Client: The target is a PAAR domain-containing protein from Oxalobacteraceae.

Target sequence: MMYNGVEVTHPDAIRAIEESQRIAALPIISSHSLVTLGSLTKRGGVVHTATSRTTTSDGIEFALVGDEVRYANGEIAYITSGAGFAMTTKGKSYAIEGSHVSNGDVIEKSRHSKHAVIDIREGMPPVPGFLQEGYEPTATQKA

Starting minibinder: NKFDASKYKDKYDVSESKDGDKYVFYRTDKKGNPYILTLTIYKDGSADLNLIIMKFGVLTTVSKYSKNAEKAVDDFLN

Predicted structure:
């Protein structure tokens, strides 16, 4: 098959590419960019730590559940929900747009939208732990 | 282009365009979830990279532009 201007011949690669194209054609219910250092919450908090060891093109690190949010008044709070099992590292979910904060705040917008995106699509099964507070994947469940 | 994909072929299925400027890397994780990386390398040594991860029926996409294709691919594949 031709993909990205390249002839792909390995059967498993072809099947994966075809499945990705089938899923990508399903209508999007919601779209959630991964959240980075410096991203903003609805109540004016700023993501202050990012511990995933993965970065945008500009070298800005993505945050995980458990990372800090800080406010101008000196309050410190923590990210409490994320992508669930859809995207994990080190036994923790990545933080996304819509992630809850321990003080009741919500991460509103990633500083680097469109660099890393999770789309929830019509006809797909629910993602375990997606935007569920206190849910942490185990090593057995994060595959 | 002087990008050498051969060092990744022991862990990845690697497909290369006729002109050597485009690649598709494929692997799975230990649970069988597919990872598909596409790479377009430009004459100045820069690259566009796109990673697709299919896990629990969800597509996660990561797009990255880099001024140094070799470094960027090492970061994605290692």
């Amino acid at each position: 098959m031709m993909y990205n201007g390249v002839e792909v011949t390995h059967p498993d690669a072809i099947r994966a590419i075809e499945e990705s194209q089938r899923i990508a054609a399903l209508p999007i219910i919601s779209s959630h960019s991964l959240v980075t250092l410096g991203s903003l919450t609805k109540r004016g908090g700023v993501v202050h730590t990012a511990t995933s060891r993965t970065t945008t093109s500009d070298g800005i690190e993505f945050a995980l559940v458990g990372d800090e949010v800080r406010y101008a008044n000196g309050e410190i709070a923590y990210i409490t929900s994320g992508a669930g099992f859809a995207m994990t590292t080190k036994g923790k979910s990545y933080a996304i747009e819509g992630s809850h904060v321990s003080n009741g705040d919500v991460i509103e917008k990633s500083r680097h939208s469109k660099h890393a995106v999770i789309d929830i699509r019509e006809g797909m099964p629910p993602v375990p732990g997606f935007l569920q507070e206190g849910y942490e994947p185990t090593a057995t469940q994060k595959a | 282009n002087k990008f050498d994909a051969s060092k990744y072929k022991d862990k990845y299925d690697v497909s290369e365009s006729k002109d050597g400027d485009k690649y598709v890397f494929y692997r799975t994780d230990k649970k069988g979830n597919p990872y598909i990386l596409t790479l377009t390398i430009y004459k100045d040594g820069s690259a566009d990279l796109n990673l697709i991860i299919m896990k629990f029926g969800v597509l996660t996409t990561v797009s990255k532009y880099s001024k140094n294709a070799e470094k960027a691919v090492d970061d994605f594949l290692n």

Consultant: Every structure and effect on binding here is a model's prediction, plausible perhaps, but never measured.

Client: The first step changes the binder's L to T at position 39 and K to E at position 55. What happens?

Consultant: It is a predicted loss against the starting design, which remains the reference. In strand 3, L39 makes a backbone hydrogen bond to target N4, whereas T39 keeps no stable contact. E55 in strand 4 rests against target F85, which the lysine only grazes. The lost bond may matter, but the two mutations cannot be separated.

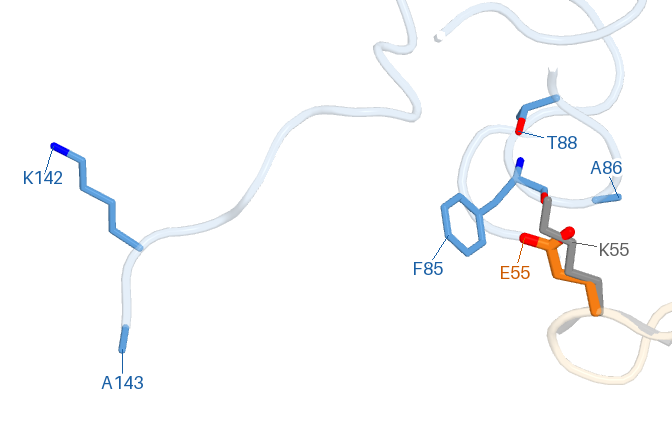
K to E at position 55 near target F85, A86 and T88, with the old side chain gray, the new one orange and target residues blue. Dashes in these pictures mark polar contacts in a single prediction; the discussion ignores those that don't recur across predictions.

Client: What about S to Y at position 15 with K to I at position 31?

Consultant: The predicted effect is neutral, so neither is kept. Y15 in strand 1 retains the serine's contact with target V8 and hydrogen-bonds to the backbone of target H10, while the loop residue I31 reaches target F85. Binder D13 loses its contact with H10, which may offset these additions.

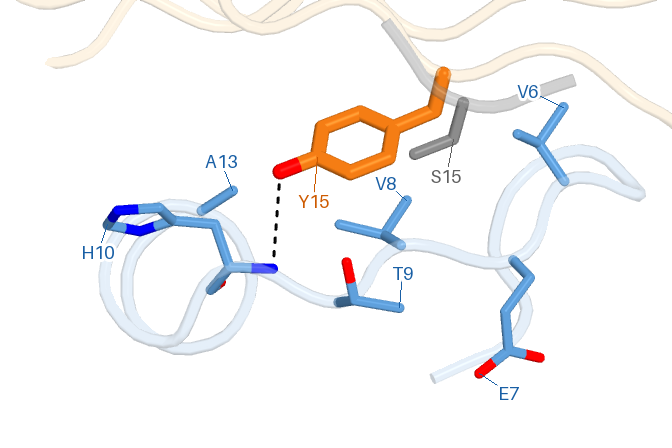
S to Y at position 15 beside target V8, T9 and H10.

Client: Next come N to E at position 50, K to D at position 71 and N to Q at position 78.

Consultant: Together they perform like the reference in silico and are dropped. E50 in strand 4 only brushes target Y3 and N4. Positions 71, in helix 2, and 78, at the chain's end, have no lasting target contact before or after.

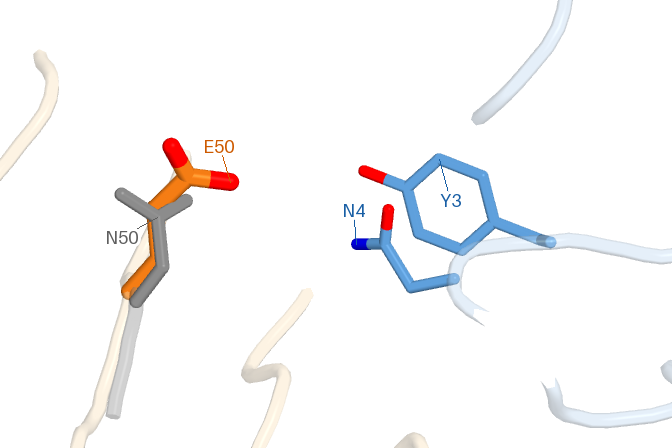
N to E at position 50 near target Y3 and N4.

Client: And E to K at position 16 with K to A at position 64?

Consultant: No real change is computed, and the reference stands. Position 16 skims target V6 with either charge. In strand 5, K64 lies against target S57, while A64 only grazes the T55 to S57 loop, suggesting that the long lysine contributes little.

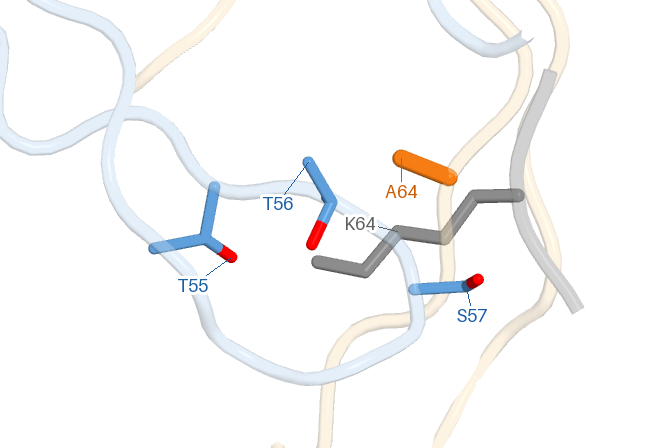
K to A at position 64 beside target T55, T56 and S57.

Client: Suppose we change Y to S at position 26, M to W at position 54 and V to I at position 58.

Consultant: That is a large predicted loss. Y26 in strand 2 covers D12, A13 and A16 on the target's helix, and the small serine hardly reaches A13. M54 lies along target A16, E19 and S20, whereas W54 meets I23 instead. I58 adds target F85 and P128 to the valine's contact with V127, but binder F56 loses P128. Uncovering the helix is a plausible cause, though no mutation is isolated.

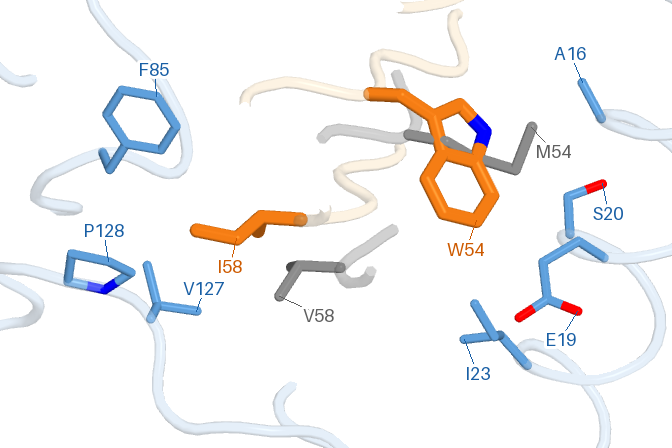
M to W at position 54 and V to I at position 58 near target A16, S20, I23 and V127, with the old binder overlaid on the new pose.

Client: How do Y to H at position 23 and T to S at position 38 fare?

Consultant: They are computed to be about neutral and are not adopted. Position 23 is marginal to the interface with either ring. S38 in strand 3 gives up the threonine's contact with target Y3 but hydrogen-bonds to target N4, perhaps an even trade.

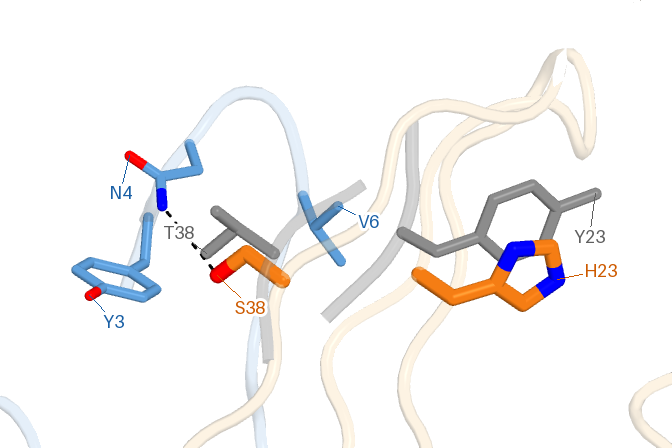
T to S at position 38 and Y to H at position 23 near target Y3, N4 and V6.

Client: Now take N to E at position 50, T to Y at position 61 and N to Q at position 78.

Consultant: This combination outperforms the reference in silico and replaces it, carrying all three mutations forward. Y61 in strand 5 keeps the threonine's backbone hydrogen bond with target V117. E50 just grazes target N4, and Q78 has no stable contact. Elsewhere, binder D13 and T38 gain hydrogen bonds to target H10 and N4, and binder M54 reaches target I23, though T38 leaves target Y3.

The mutations at 50 and 78 were neutral earlier, which points toward the tyrosine, but they then came with a mutation at 71. The tyrosine's own contacts do not explain the gain.

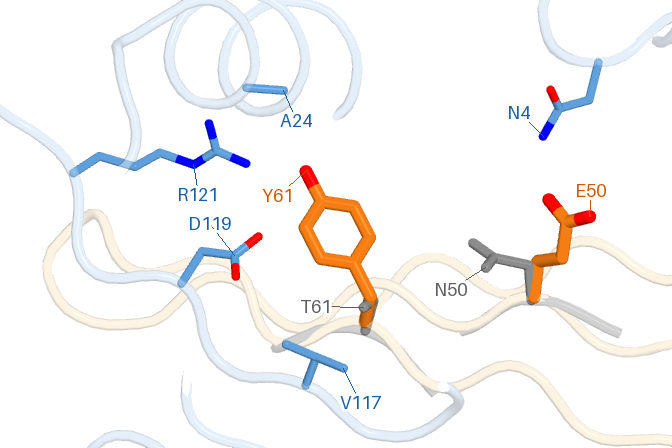
T to Y at position 61 and N to E at position 50, with target N4, V117, D119 and R121.

Client: What follows from K to P at position 22 and Y to F at position 61?

Consultant: The predicted effect is negative, so the reference holds. P22 sits more closely against target V6 than the lysine does, and F61 preserves the backbone bond with target V117. These contacts do not account for the loss. Proline lacks an amide hydrogen and may disturb strand 2, or the tyrosine's hydroxyl may matter.

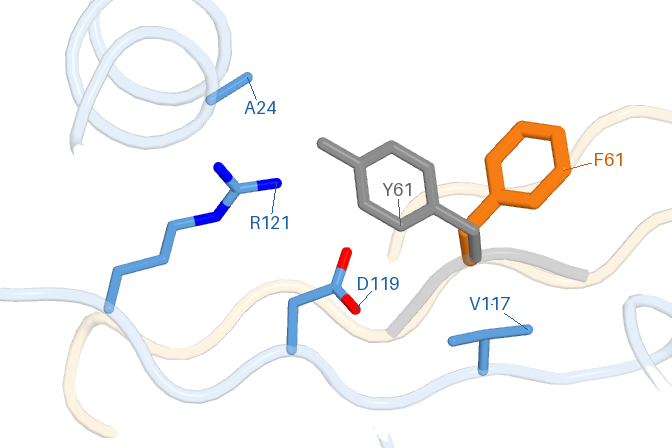
Y to F at position 61 near target A24, V117, D119 and R121.

Client: Consider K to L at position 31 with K to S at position 64.

Consultant: The pair is computed to be favorable and both enter the reference. K31 has no stable partner, while L31 lays its nonpolar side chain against target F85. K64 hydrogen-bonds to the backbone of target T55 and touches S57; S64 bonds to the backbone of T55, T56 and S57. A short polar residue seems well suited to this loop. Binder E50 also gains a hydrogen bond to target Y3, and binder V62 meets target F62.

Neither mutation earns sole credit. Isoleucine at 31 also reached F85 in an earlier, neutral step, so that contact alone may not suffice.

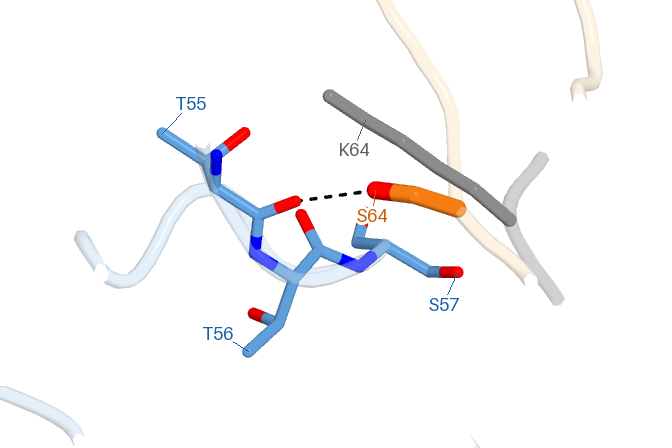
K to S at position 64 beside target T55, T56 and S57.

Client: What about Y to I at position 26 and V to F at position 62?

Consultant: They underperform badly in silico. I26 trades the tyrosine's contacts with target D12 and A16 for I17, keeping A13. The new phenylalanine retains the valine's partners, target F62, M87 and A116, and adds T54. However, binder L59 loses its backbone bond with target D119, and binder V58 leaves target I120. The larger ring may pry strand 5 away, or the helix may again miss the tyrosine.

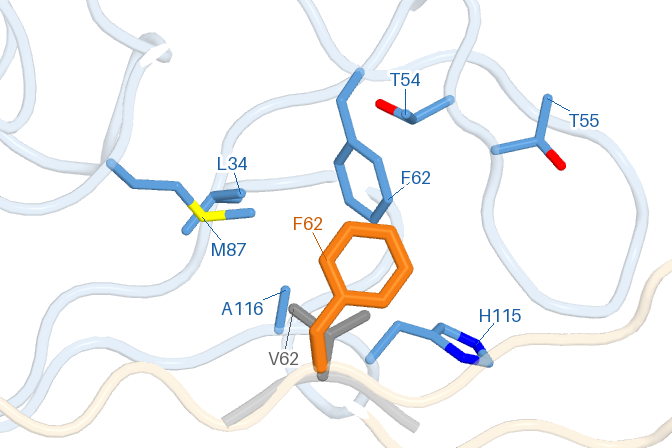
V to F at position 62 among target T54, F62, M87 and A116.

Client: Then L to Q at position 31 and L to H at position 59?

Consultant: The predicted effect is strongly negative. Q31 leaves target F85 for Q141. L59 in strand 5 nestles against target S20, I23 and A24 and pairs with the backbone of D119. H59 hydrogen-bonds to S20 and still touches I23, but loses A24 and the pairing. Both mutations put polar groups on largely nonpolar patches, which the new bond apparently cannot make up for.

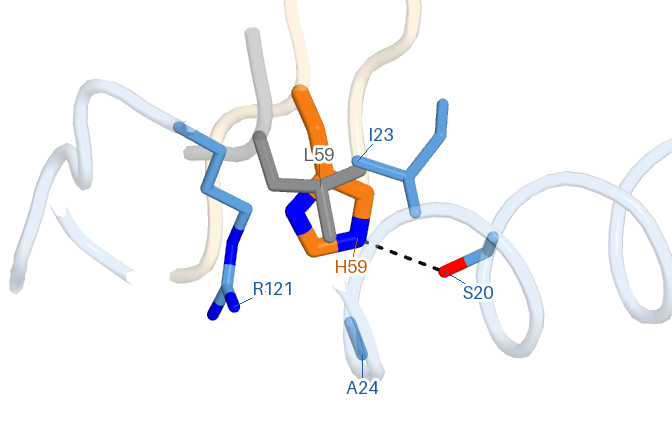
L to H at position 59 beside target S20, I23 and A24.

Client: How about D to N at position 13, D to R at position 29 and V to I at position 58?

Consultant: These are computed to be highly unfavorable. N13 adds a hydrogen bond to target H10, but R29 loses the aspartate's faint contact with target F85, and binder L31 comes off F85 too. V58 touches target I120 and V127, while I58 keeps only V127. Both steps with isoleucine here fare poorly, hinting at a tight fit, although other mutations accompany it each time.

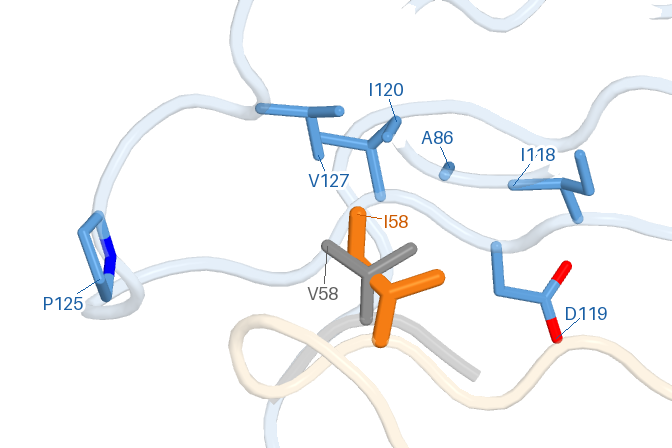
V to I at position 58 near target I118, I120 and V127.

Client: And L to I at position 31 with E to A at position 50?

Consultant: A large loss is predicted. I31 still contacts target F85, but alanine cannot make the glutamate's hydrogen bonds to target Y3 and N4. Binder T38 also loses its bond to N4, and binder L59 its pairing with target D119. The missing carboxylate is the likelier cause, though the branching at 31 could contribute.

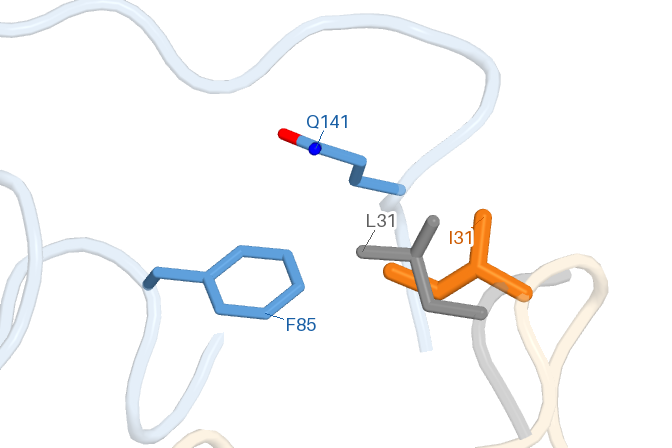
L to I at position 31 near target F85 and Q141.

Client: What if we change Y to T at position 61 and S to K at position 64?

Consultant: Restoring these starting residues underperforms the reference by a wide margin in silico. T61 keeps the backbone bond with target V117. K64 bonds to target T55 and touches S57, but lacks the serine's bonds to the T56 and S57 backbone. Binder E50 also loses its bonds to target Y3 and N4. This supports Y61 and S64 as a pair without dividing the credit.

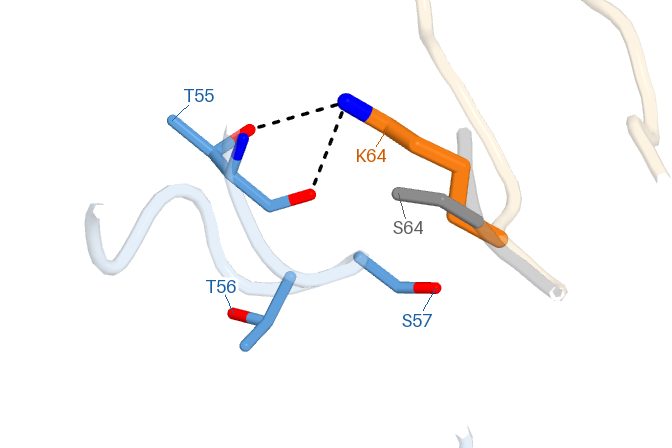
S to K at position 64 beside target T55, T56 and S57.

Client: Take V to M at position 24 and I to V at position 36.

Consultant: The result is a predicted loss. V24 in strand 2 meets target Y3, V6 and V8, and methionine misses Y3. I36 in strand 3 spans target A16 and I17, while the shorter valine reaches only I17. Both remain hydrophobic, so shape probably matters here as well.

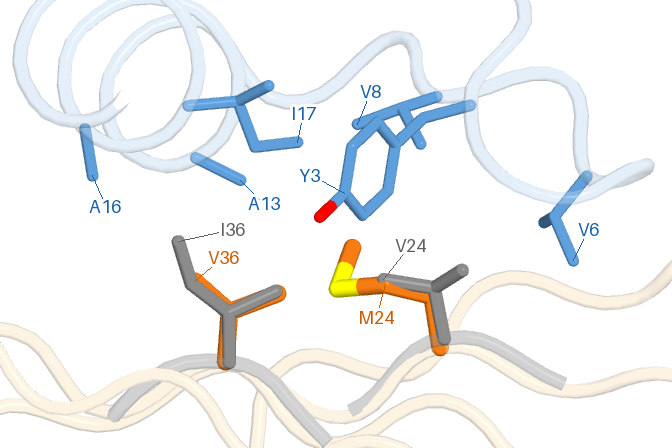
V to M at position 24 and I to V at position 36, with target Y3, V6, V8, A16 and I17.

Client: What comes of S to G at position 15, V to L at position 24 and K to E at position 71?

Consultant: They are computed to be very unfavorable. G15 loses the serine's contact with target V8, and glycine may loosen strand 1. L24 keeps the valine's partners. K71 hydrogen-bonds to the backbone of target R53 in this reference, whereas E71 cannot donate such a bond and only grazes target S57. Any of the three could contribute.

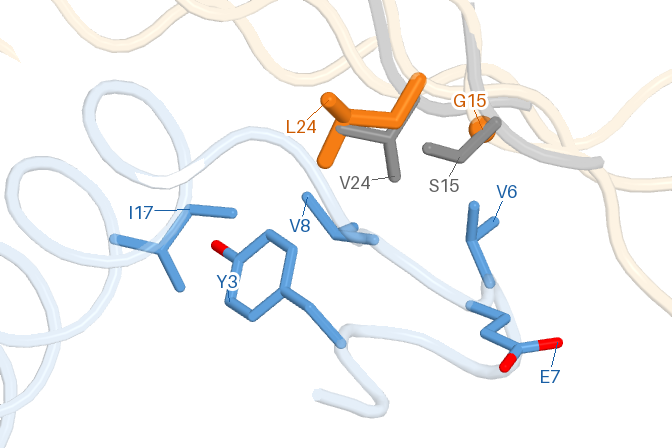
V to L at position 24 and S to G at position 15 near target Y3, V6 and V8, with the old binder overlaid on the new pose.

Client: Which design is best overall?

Consultant: The reference carrying L31, E50, Y61, S64 and Q78. It far outperforms the start in silico, and its interface is predicted with confidence.

Final sequence: NKFDASKYKDKYDVSESKDGDKYVFYRTDKLGNPYILTLTIYKDGSADLELIIMKFGVLTYVSSYSKNAEKAVDDFLQ

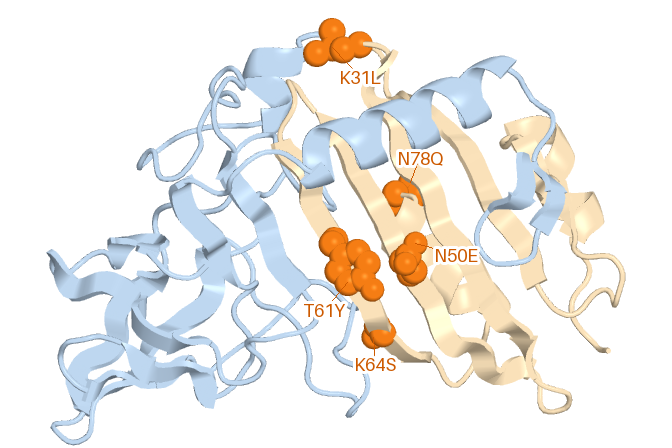
The final complex, with the target pale blue, the binder pale orange and side chains that differ from the start as orange spheres.

Client: So what does this target want from a binder?

Consultant: The predictions favor a strand that pairs with the backbone of target H115, V117 and D119, here through binder S63, Y61 and L59. Along it, they favor compact nonpolar side chains at 58, 59 and 62, tyrosine at 61, and serine at 64 against the target's T55 to S57 loop.

Binder Y26, I36 and M54 cover the target's helix, V24 fits against target Y3, V6 and V8, and L31 meets target F85. Hydrogen bonds come from binder T38 and E50 near target Y3 and N4, and from binder K71 to the backbone of target R53.

The predictions argue against extra bulk at 24, 54, 58 or 62, smaller residues at 26, 36 or 50, polar ones at 31 or 59, and glycine or proline in the strands. Since every step combines mutations, each single-position preference remains an inference.